The target was a cupin type-2 domain-containing protein, a member of a family built around a small β-barrel. The binder was a nanobody, numbered here sequentially along its chain.

Target sequence: MTYVHSRGEILVGKIIHYTQVPRVPVTNAHKTWIRVLISKDDGAITYIMRIFEIEPEGYIPRHKHPWEHEIFVLEGEGLITMDEEEHMVRAGMAVFIPPNVLHSYRNVGDGVWKFICTIPLFPTAPEEGK

Starting nanobody sequence: QVQLQESGGGLVQSGGSLRLSCAASRNILGTPSMGWYRQAPGNQRELVASIDREGDTEYVDSVKGRFTISRDIAENTVYLQMNSLNPEDTAVYYCKGVSADIFRVYFYWGKGTQVTVSS

The predicted pose of the binder on its target:
């Protein structure tokens, strides 16, 4: 593990430019990538900080889950749907998506839509069946 | 559940070459992004190279032109060809896989393989 102890835990902070974190395509989404900036691997115990990058015409389909999102839009613009309400958001806006609210994301602009998304850590469950 | 196993490390003279391999123990659903990280004594683990689902690659500046990441999807294997090695490349090299869906991000780490470059 990169920042997690095997014989001694790493308790040093972390400073990186987000572009140094490789982006990962998001399965079941379209033209959407995620960079996990700060997570349990870094010693975080409360939150996971991620950046989403959604290309023009990209989207994350409707879904819900029992945790909230705290979002800050870094660049570009997009449409966030919460239940049946559509909200246009753009750089500089903060968004709170409550737990269990059905939501989706769609890039309706001409450039890449980037936003920070912070979610809570949950107690570790067995990794997908193990 | 999924384990990554590195191989190909060892001792090499400065200027030499090594090829690291990273094999997945099980079928990794999706075609995750893969990367090589390294950790020298006293340093934080750092990214060396990555390759995404589409085959697009990224490298840290210190290895550009010397290292090449590639993957064989059919064999569930990722490679790191390391040429023109110098003593500053000495480290434990780790393979990492990352996949994500709309709910979760999944991390897979290997146990690491030692690369030692003698002057």
């Amino acid at each position: 593990m990169t920042y997690v102890h095997s014989r001694g835990e790493i308790l040093v902070g972390k400073i990186i430019h987000y572009t140094q974190v490789p982006r990962v395509p998001v399965t079941n989404a379209h033209k959407t990538w995620i960079r996990v900036l700060i997570s349990k691997d870094d010693g975080a115990i409360t939150y996971i900080m991620r950046i989403f990058e959604i290309e023009p015409e990209g989207y994350i389909p409707r879904h819900k889950h029992p945790w909230e999102h705290e979002i800050f839009v870094l660049e570009g613009e997009g449409l966030i749907t919460m239940d049946e309400e559509e909200h246009m958001v753009r750089a500089g806006m903060a968004v709170f998506i409550p737990p269990n609210v059905l939501h989706s994301y769609r890039n309706v602009g001409d450039g890449v839509w980037k936003f920070i998304c912070t979610i809570p850590l949950f107690p570790t469950a067995p990794e997908e069946g193990k | 559940q999924v384990q990554l196993q590195e191989s190909g490390g060892g001792l090499v003279q400065s200027g030499g070459s090594l090829r690291l391999s990273c094999a997945a123990s099980r079928n990794i659903l999706g075609t995750p992004s893969m990367g090589w990280y390294r950790q020298a004594p006293g340093n934080q683990r750092e990214l060396v190279a990555s390759i995404d689902r589409e085959g697009d690659t990224e490298y840290v500046d210190s290895v550009k032109g010397r290292f090449t990441i590639s993957r064989d999807i059919a064999e569930n294997t990722v490679y790191l060809q390391m040429n023109s090695l110098n003593p500053e490349d000495t480290a434990v090299y780790y393979c990492k896989g990352v996949s994500a869906d709309i709910f979760r991000v999944y991390f897979y780490w290997g146990k690491g393989t030692q690369v030692t470059v003698s002057s």

The site centred on a target loop running from Pro22 to Asn28, with Val36 on a strand and Ile60 and His63 nearby. At the start, the nanobody's CDR2 loop lay against the target's Pro22 and Pro25. CDR3 covered most of the rest, with binder Ala100 hydrogen-bonding through its backbone to target Thr27. Framework residues reached the target's Tyr3, Pro22 and Asp41.

All structures and outcomes here are a model's predictions, unverified by experiment. Each design was built on the running best and compared with it.

## Design 1

E54Y in CDR2 and F103Y in CDR3 were together predicted to strengthen binding, and became part of the running best. Glu54 had made no steady contact, whereas Tyr54 packed on target Pro25, a common pairing of aromatic ring and proline. Phe103 had touched the target's His63, and Tyr103 also reached His65, Trp67 and Pro126. Binder Ser33 and Asp52 gained contacts with target Val24 and Pro25, respectively. Either tyrosine, or both, could explain the gain.

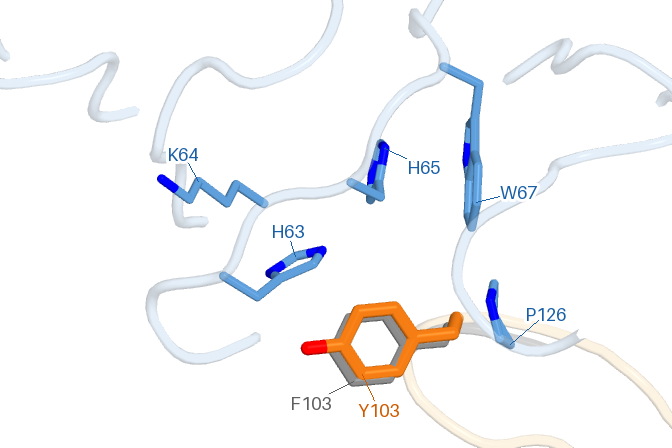
F103Y is shown with target His63, His65, Trp67 and Pro126, with the old side chain gray, the new one orange and target residues blue. Here and below, any dashes link polar atoms that lie close in one sampled model; the text counts only contacts that most of the models share.

## Design 2

The calculation favored S99N in CDR3, which was carried forward. Ser99 had only grazed target Val24, and Asn99 made no lasting contact, so the contacts did not explain the improvement.

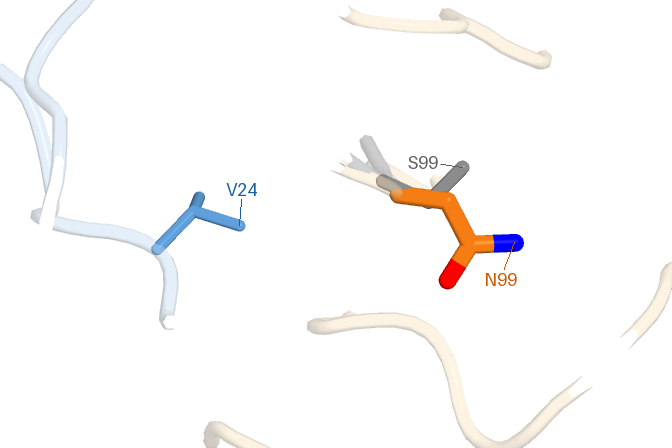
S99N is shown beside target Val24.

## Design 3

Y54E, Y103F and V105E left predicted binding about the same, and were not kept. Reverting position 54 gave up packing on the target's Pro25 and most of a contact with Trp33, while Phe103 still lay against its His63 and His65. In CDR3, Glu105 retained valine's contact with target Val36, reached Ile48 and formed a salt bridge with Arg50. These new contacts may have offset the loss of the tyrosines.

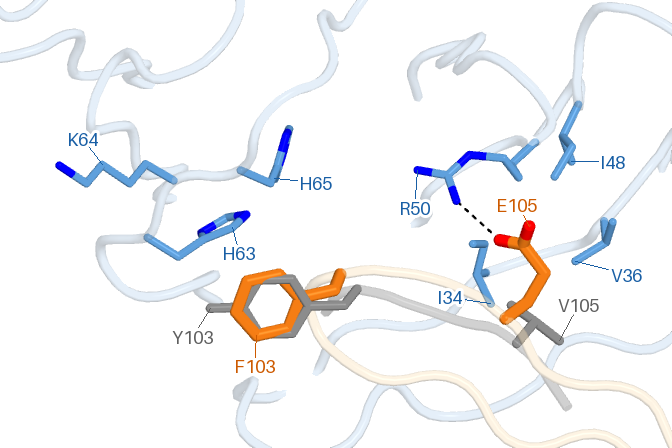
Y103F and V105E are shown with target Val36, Ile48, Arg50, His63 and His65.

## Design 4

S33I in CDR1, R53V in CDR2 and F107Y in CDR3 were strongly disfavored by the calculation, and were dropped. Ser33 had packed on the target's Val24, Arg53 on Pro25 and Thr27, and Phe107 on Val36. The model could no longer place the nanobody reliably, so there were no trustworthy new contacts, and no single mutation could be blamed.

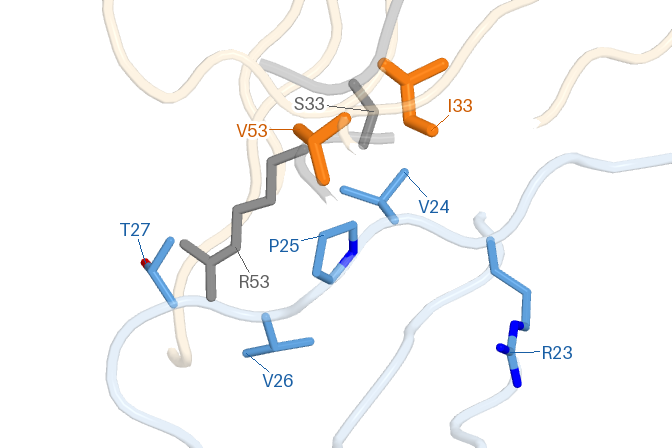
R53V and S33I are shown beside the target loop from Arg23 to Thr27.

## Design 5

With I102L and Y103P in CDR3, predicted binding was essentially unchanged, and the running best stood. Ile102 had packed on the target's Asn28, Ile60 and His63. In a shifted pose, Leu102 met its Val26, Phe52 and Ile60, and made a backbone hydrogen bond to Asn28. Pro103 touched only target Trp67, but binder Asp101 gained hydrogen bonds to target Thr27 and Asn28. One set of contacts apparently substituted for another.

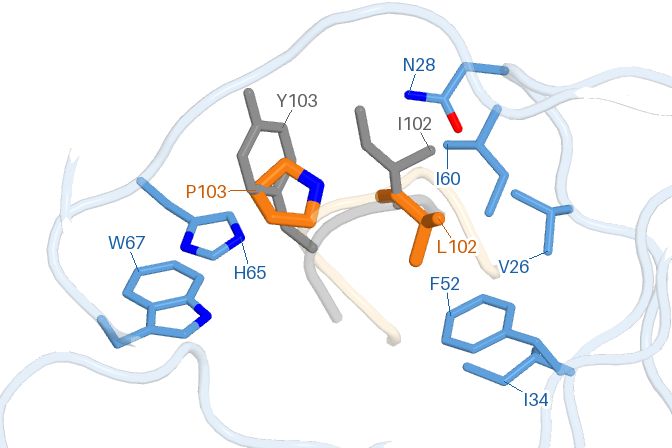
I102L and Y103P are shown with target Val26, Asn28, Phe52, Ile60 and Trp67.

## Design 6

R53G was predicted to weaken binding and was discarded. Glycine lost the arginine's packing on target Pro25 and Thr27, and the pose moved. Binder Asp52 and Tyr54 also came off target Pro25, and binder Ser33 off target Val24. Glycine's extra backbone freedom may have loosened CDR2, spreading the cost beyond one side chain.

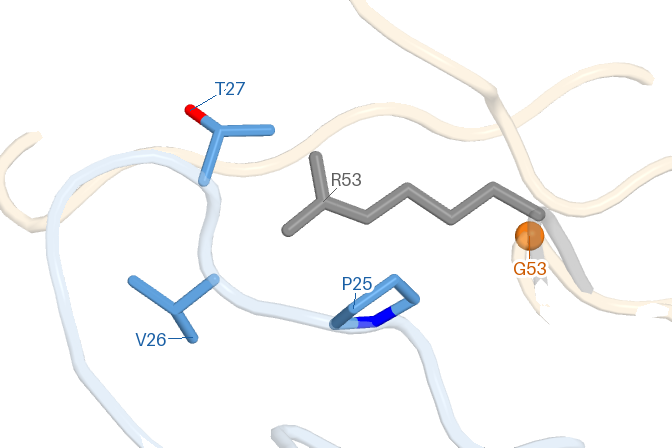
R53G is shown with target Pro25, Val26 and Thr27.

## Design 7

The combination of S50D, D52E and A100I was predicted to diminish binding, and was set aside. In CDR2, Asp50 and Glu52 kept their predecessors' contacts with target Pro22 and Pro25. Ile100 preserved the hydrogen bonds to target Thr27 and added packing on Val24, Val26 and Ile34. The added contacts did not account for the loss, though a new charge against a nonpolar proline may have been costly.

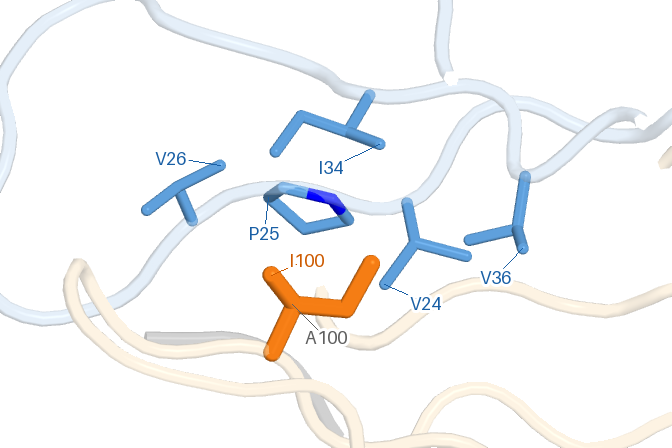
A100I is shown with target Val24, Val26 and Ile34.

## Design 8

E58L in CDR2 and A100P in CDR3 made no appreciable difference to predicted binding, and were not adopted. Leu58 touched target Pro22, as the glutamate had. Pro100 added packing on the target's Val24, Val26 and Ile34 while keeping the backbone link to Thr27, presumably through its carbonyl, since proline has no amide hydrogen. Again, fuller packing here brought no net gain.

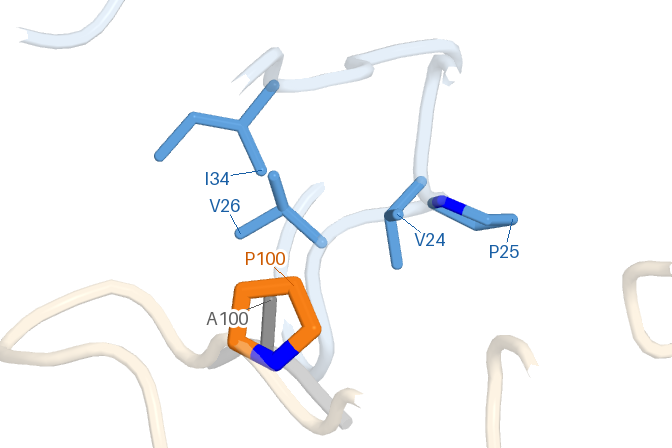
A100P is shown with target Val24, Val26 and Ile34.

## Design 9

D52R was predicted to destabilize the complex, so Asp52 stayed. The aspartate had packed on target Pro25. The longer, oppositely charged arginine instead touched the target's Trp33 and hydrogen-bonded to its Arg23 backbone, and the nanobody shifted. The new contacts apparently did not repay the lost fit against the proline.

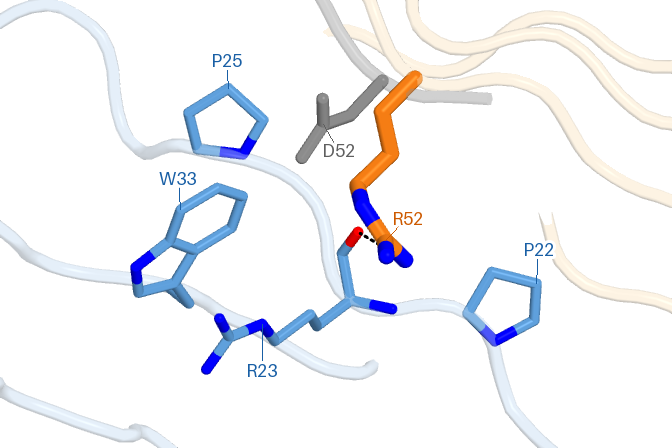
D52R is shown with target Arg23, Pro25 and Trp33.

## Design 10

The calculation disfavored S33E, Y54D and E58F, and none was retained. Glu33 still met target Val24, but Asp54 lost the tyrosine's packing on Pro25 and Trp33, and Phe58 lost the glutamate's contact with Pro22. As the pose changed, binder Asp52 also left target Pro25. Uncovering this nonpolar patch was a plausible cause, although the three effects could not be separated.

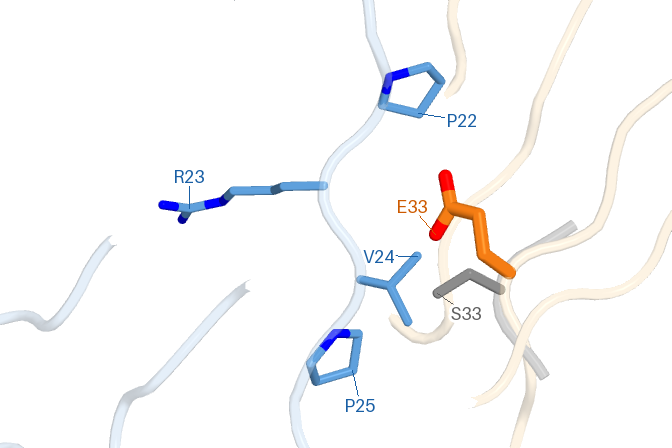
S33E is shown beside target Pro22, Arg23, Val24 and Pro25.

## Design 11

S50L, V98L and Y103Q together were predicted to weaken binding, leaving the running best in place. The leucines kept the existing contacts, Leu50 with target Pro22 and Leu98, in CDR3, with target Val24. Gln103 exchanged ring packing on the target's His63, His65 and Pro126 for a hydrogen bond to its Lys64 backbone, and the pose shifted. Crowding by the leucines or the lost packing may have contributed.

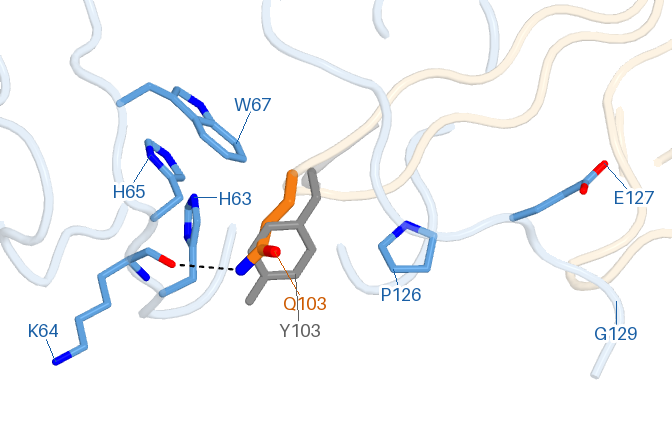
Y103Q is shown with target His63, Lys64, His65 and Pro126.

## Design 12

V105W was predicted to diminish binding and was not carried forward. Valine had touched only target Val36, while tryptophan also reached Ile48, Arg50, Ile119 and Pro126. The nanobody moved, suggesting that the large, rigid ring fitted only at a cost to the rest of the interface.

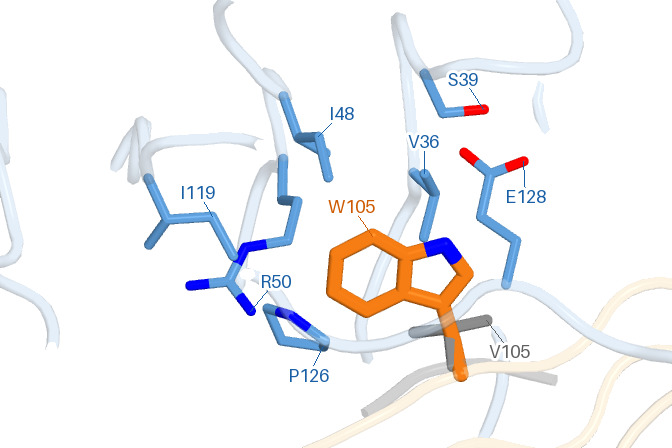
V105W is shown with target Val36, Ile48, Arg50, Ile119 and Pro126.

## Design 13

A100E was predicted to destabilize the complex severely, and was rejected. Ala100 had hydrogen-bonded to target Thr27, but with glutamate no dependable binding arrangement emerged. Isoleucine and proline at this position had faced the target's Val24, Val26 and Ile34, so the likely problem was burying a charge among nonpolar side chains.

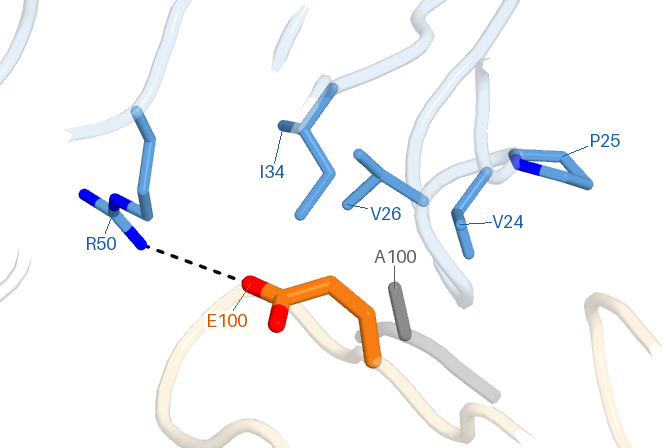
A100E is shown with target Val24, Val26, Ile34 and Arg50.

## Design 14

Y106D and F107I in CDR3 were predicted to boost binding, and both entered the running best. Tyr106 by now had no steady target contact, and Asp106 made none either. Ile107 packed on target Val36, as phenylalanine had. A smaller aliphatic side chain may have suited the valine, but the unchanged contacts gave no clear explanation.

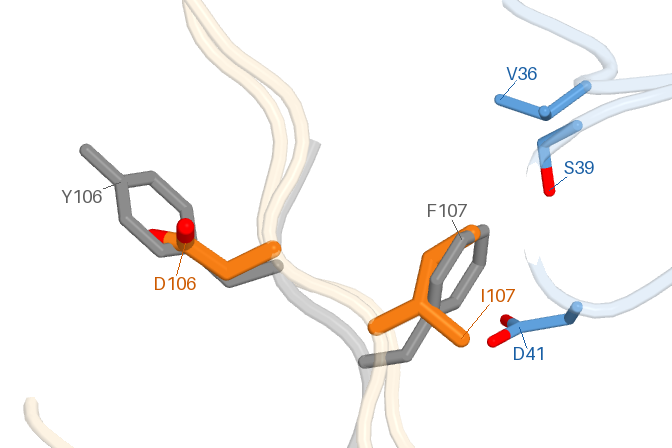
F107I and Y106D are shown with target Val36, Ser39 and Asp41.

## Design 15

R53S, E58V and V105A were favored by the calculation and kept. Ser53 only brushed target Pro25, where arginine had packed on both Pro25 and Thr27. Val58 lost the glutamate's faint contacts with target Pro22 and Arg23, and Ala105 scarcely reached target Val36. Reduced contact did not explain the gain. It did suggest that Arg53 was dispensable, and that glycine's earlier cost had more to do with flexibility.

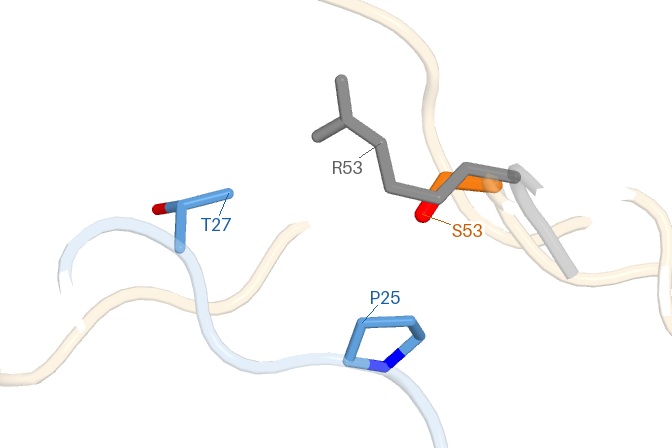
R53S is shown with target Pro25 and Thr27.

## Design 16

L29S, T31I and P32N in CDR1 were predicted to stabilize the complex, and were retained. Positions 29 and 31 had no steady target contact before or after. Unlike Pro32, Asn32 packed on the target's Val24 and hydrogen-bonded to Thr27 and the Pro25 backbone. An amide suits such exposed polar groups, making Asn32 the likeliest contributor, though it was never tested alone.

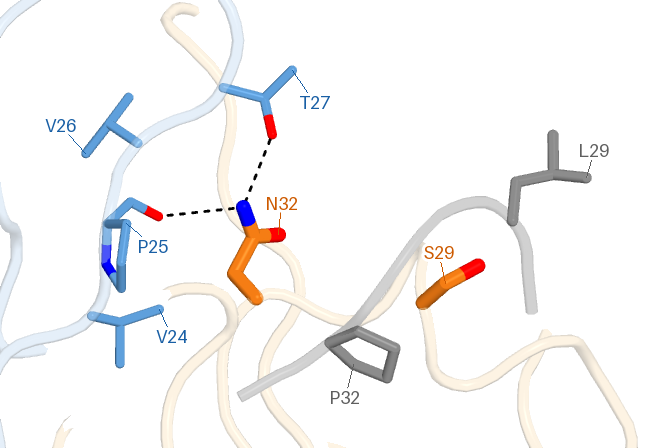
P32N and L29S are shown with target Val24, Pro25 and Thr27.

## The final design

Design 16 was the overall best, with a confidently modelled interface and far stronger predicted binding than the start. It carried L29S, T31I, P32N, R53S, E54Y, E58V, S99N, F103Y, V105A, Y106D and F107I.

Final nanobody sequence: QVQLQESGGGLVQSGGSLRLSCAASRNISGINSMGWYRQAPGNQRELVASIDSYGDTVYVDSVKGRFTISRDIAENTVYLQMNSLNPEDTAVYYCKGVNADIYRADIYWGKGTQVTVSS

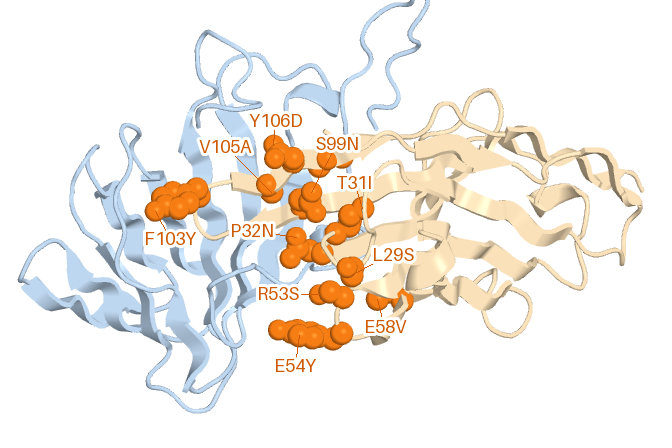
The final complex is shown with the target pale blue, the binder pale orange and the mutated side chains as orange spheres.

## What the target wants

The predictions favored close coverage of the target's Pro22 to Asn28 loop. Binder Leu47 and Ser50 met its Pro22, Ser33 and Val98 its Val24, and Asp52 and the aromatic Tyr54 its Pro25. Target Thr27 took hydrogen bonds from binder Asn32 and the backbone of Ala100, a position best kept small and nonpolar.

Beyond that loop, the calculation favored a hydrophobic side chain at binder position 102 against target Ile60 and His63, and tyrosine at 103 against target His63 and His65, although phenylalanine and proline were tolerated in combinations. Near target Val36, the preferred design had modest aliphatic residues, Ala105 and Ile107.

The clearest things to avoid were glutamate at binder position 100, tryptophan at 105, arginine at 52 and glycine at 53, each disfavored on its own. Extra contacts alone did not reliably improve predicted binding, and every single mutation that displaced the nanobody was disfavored.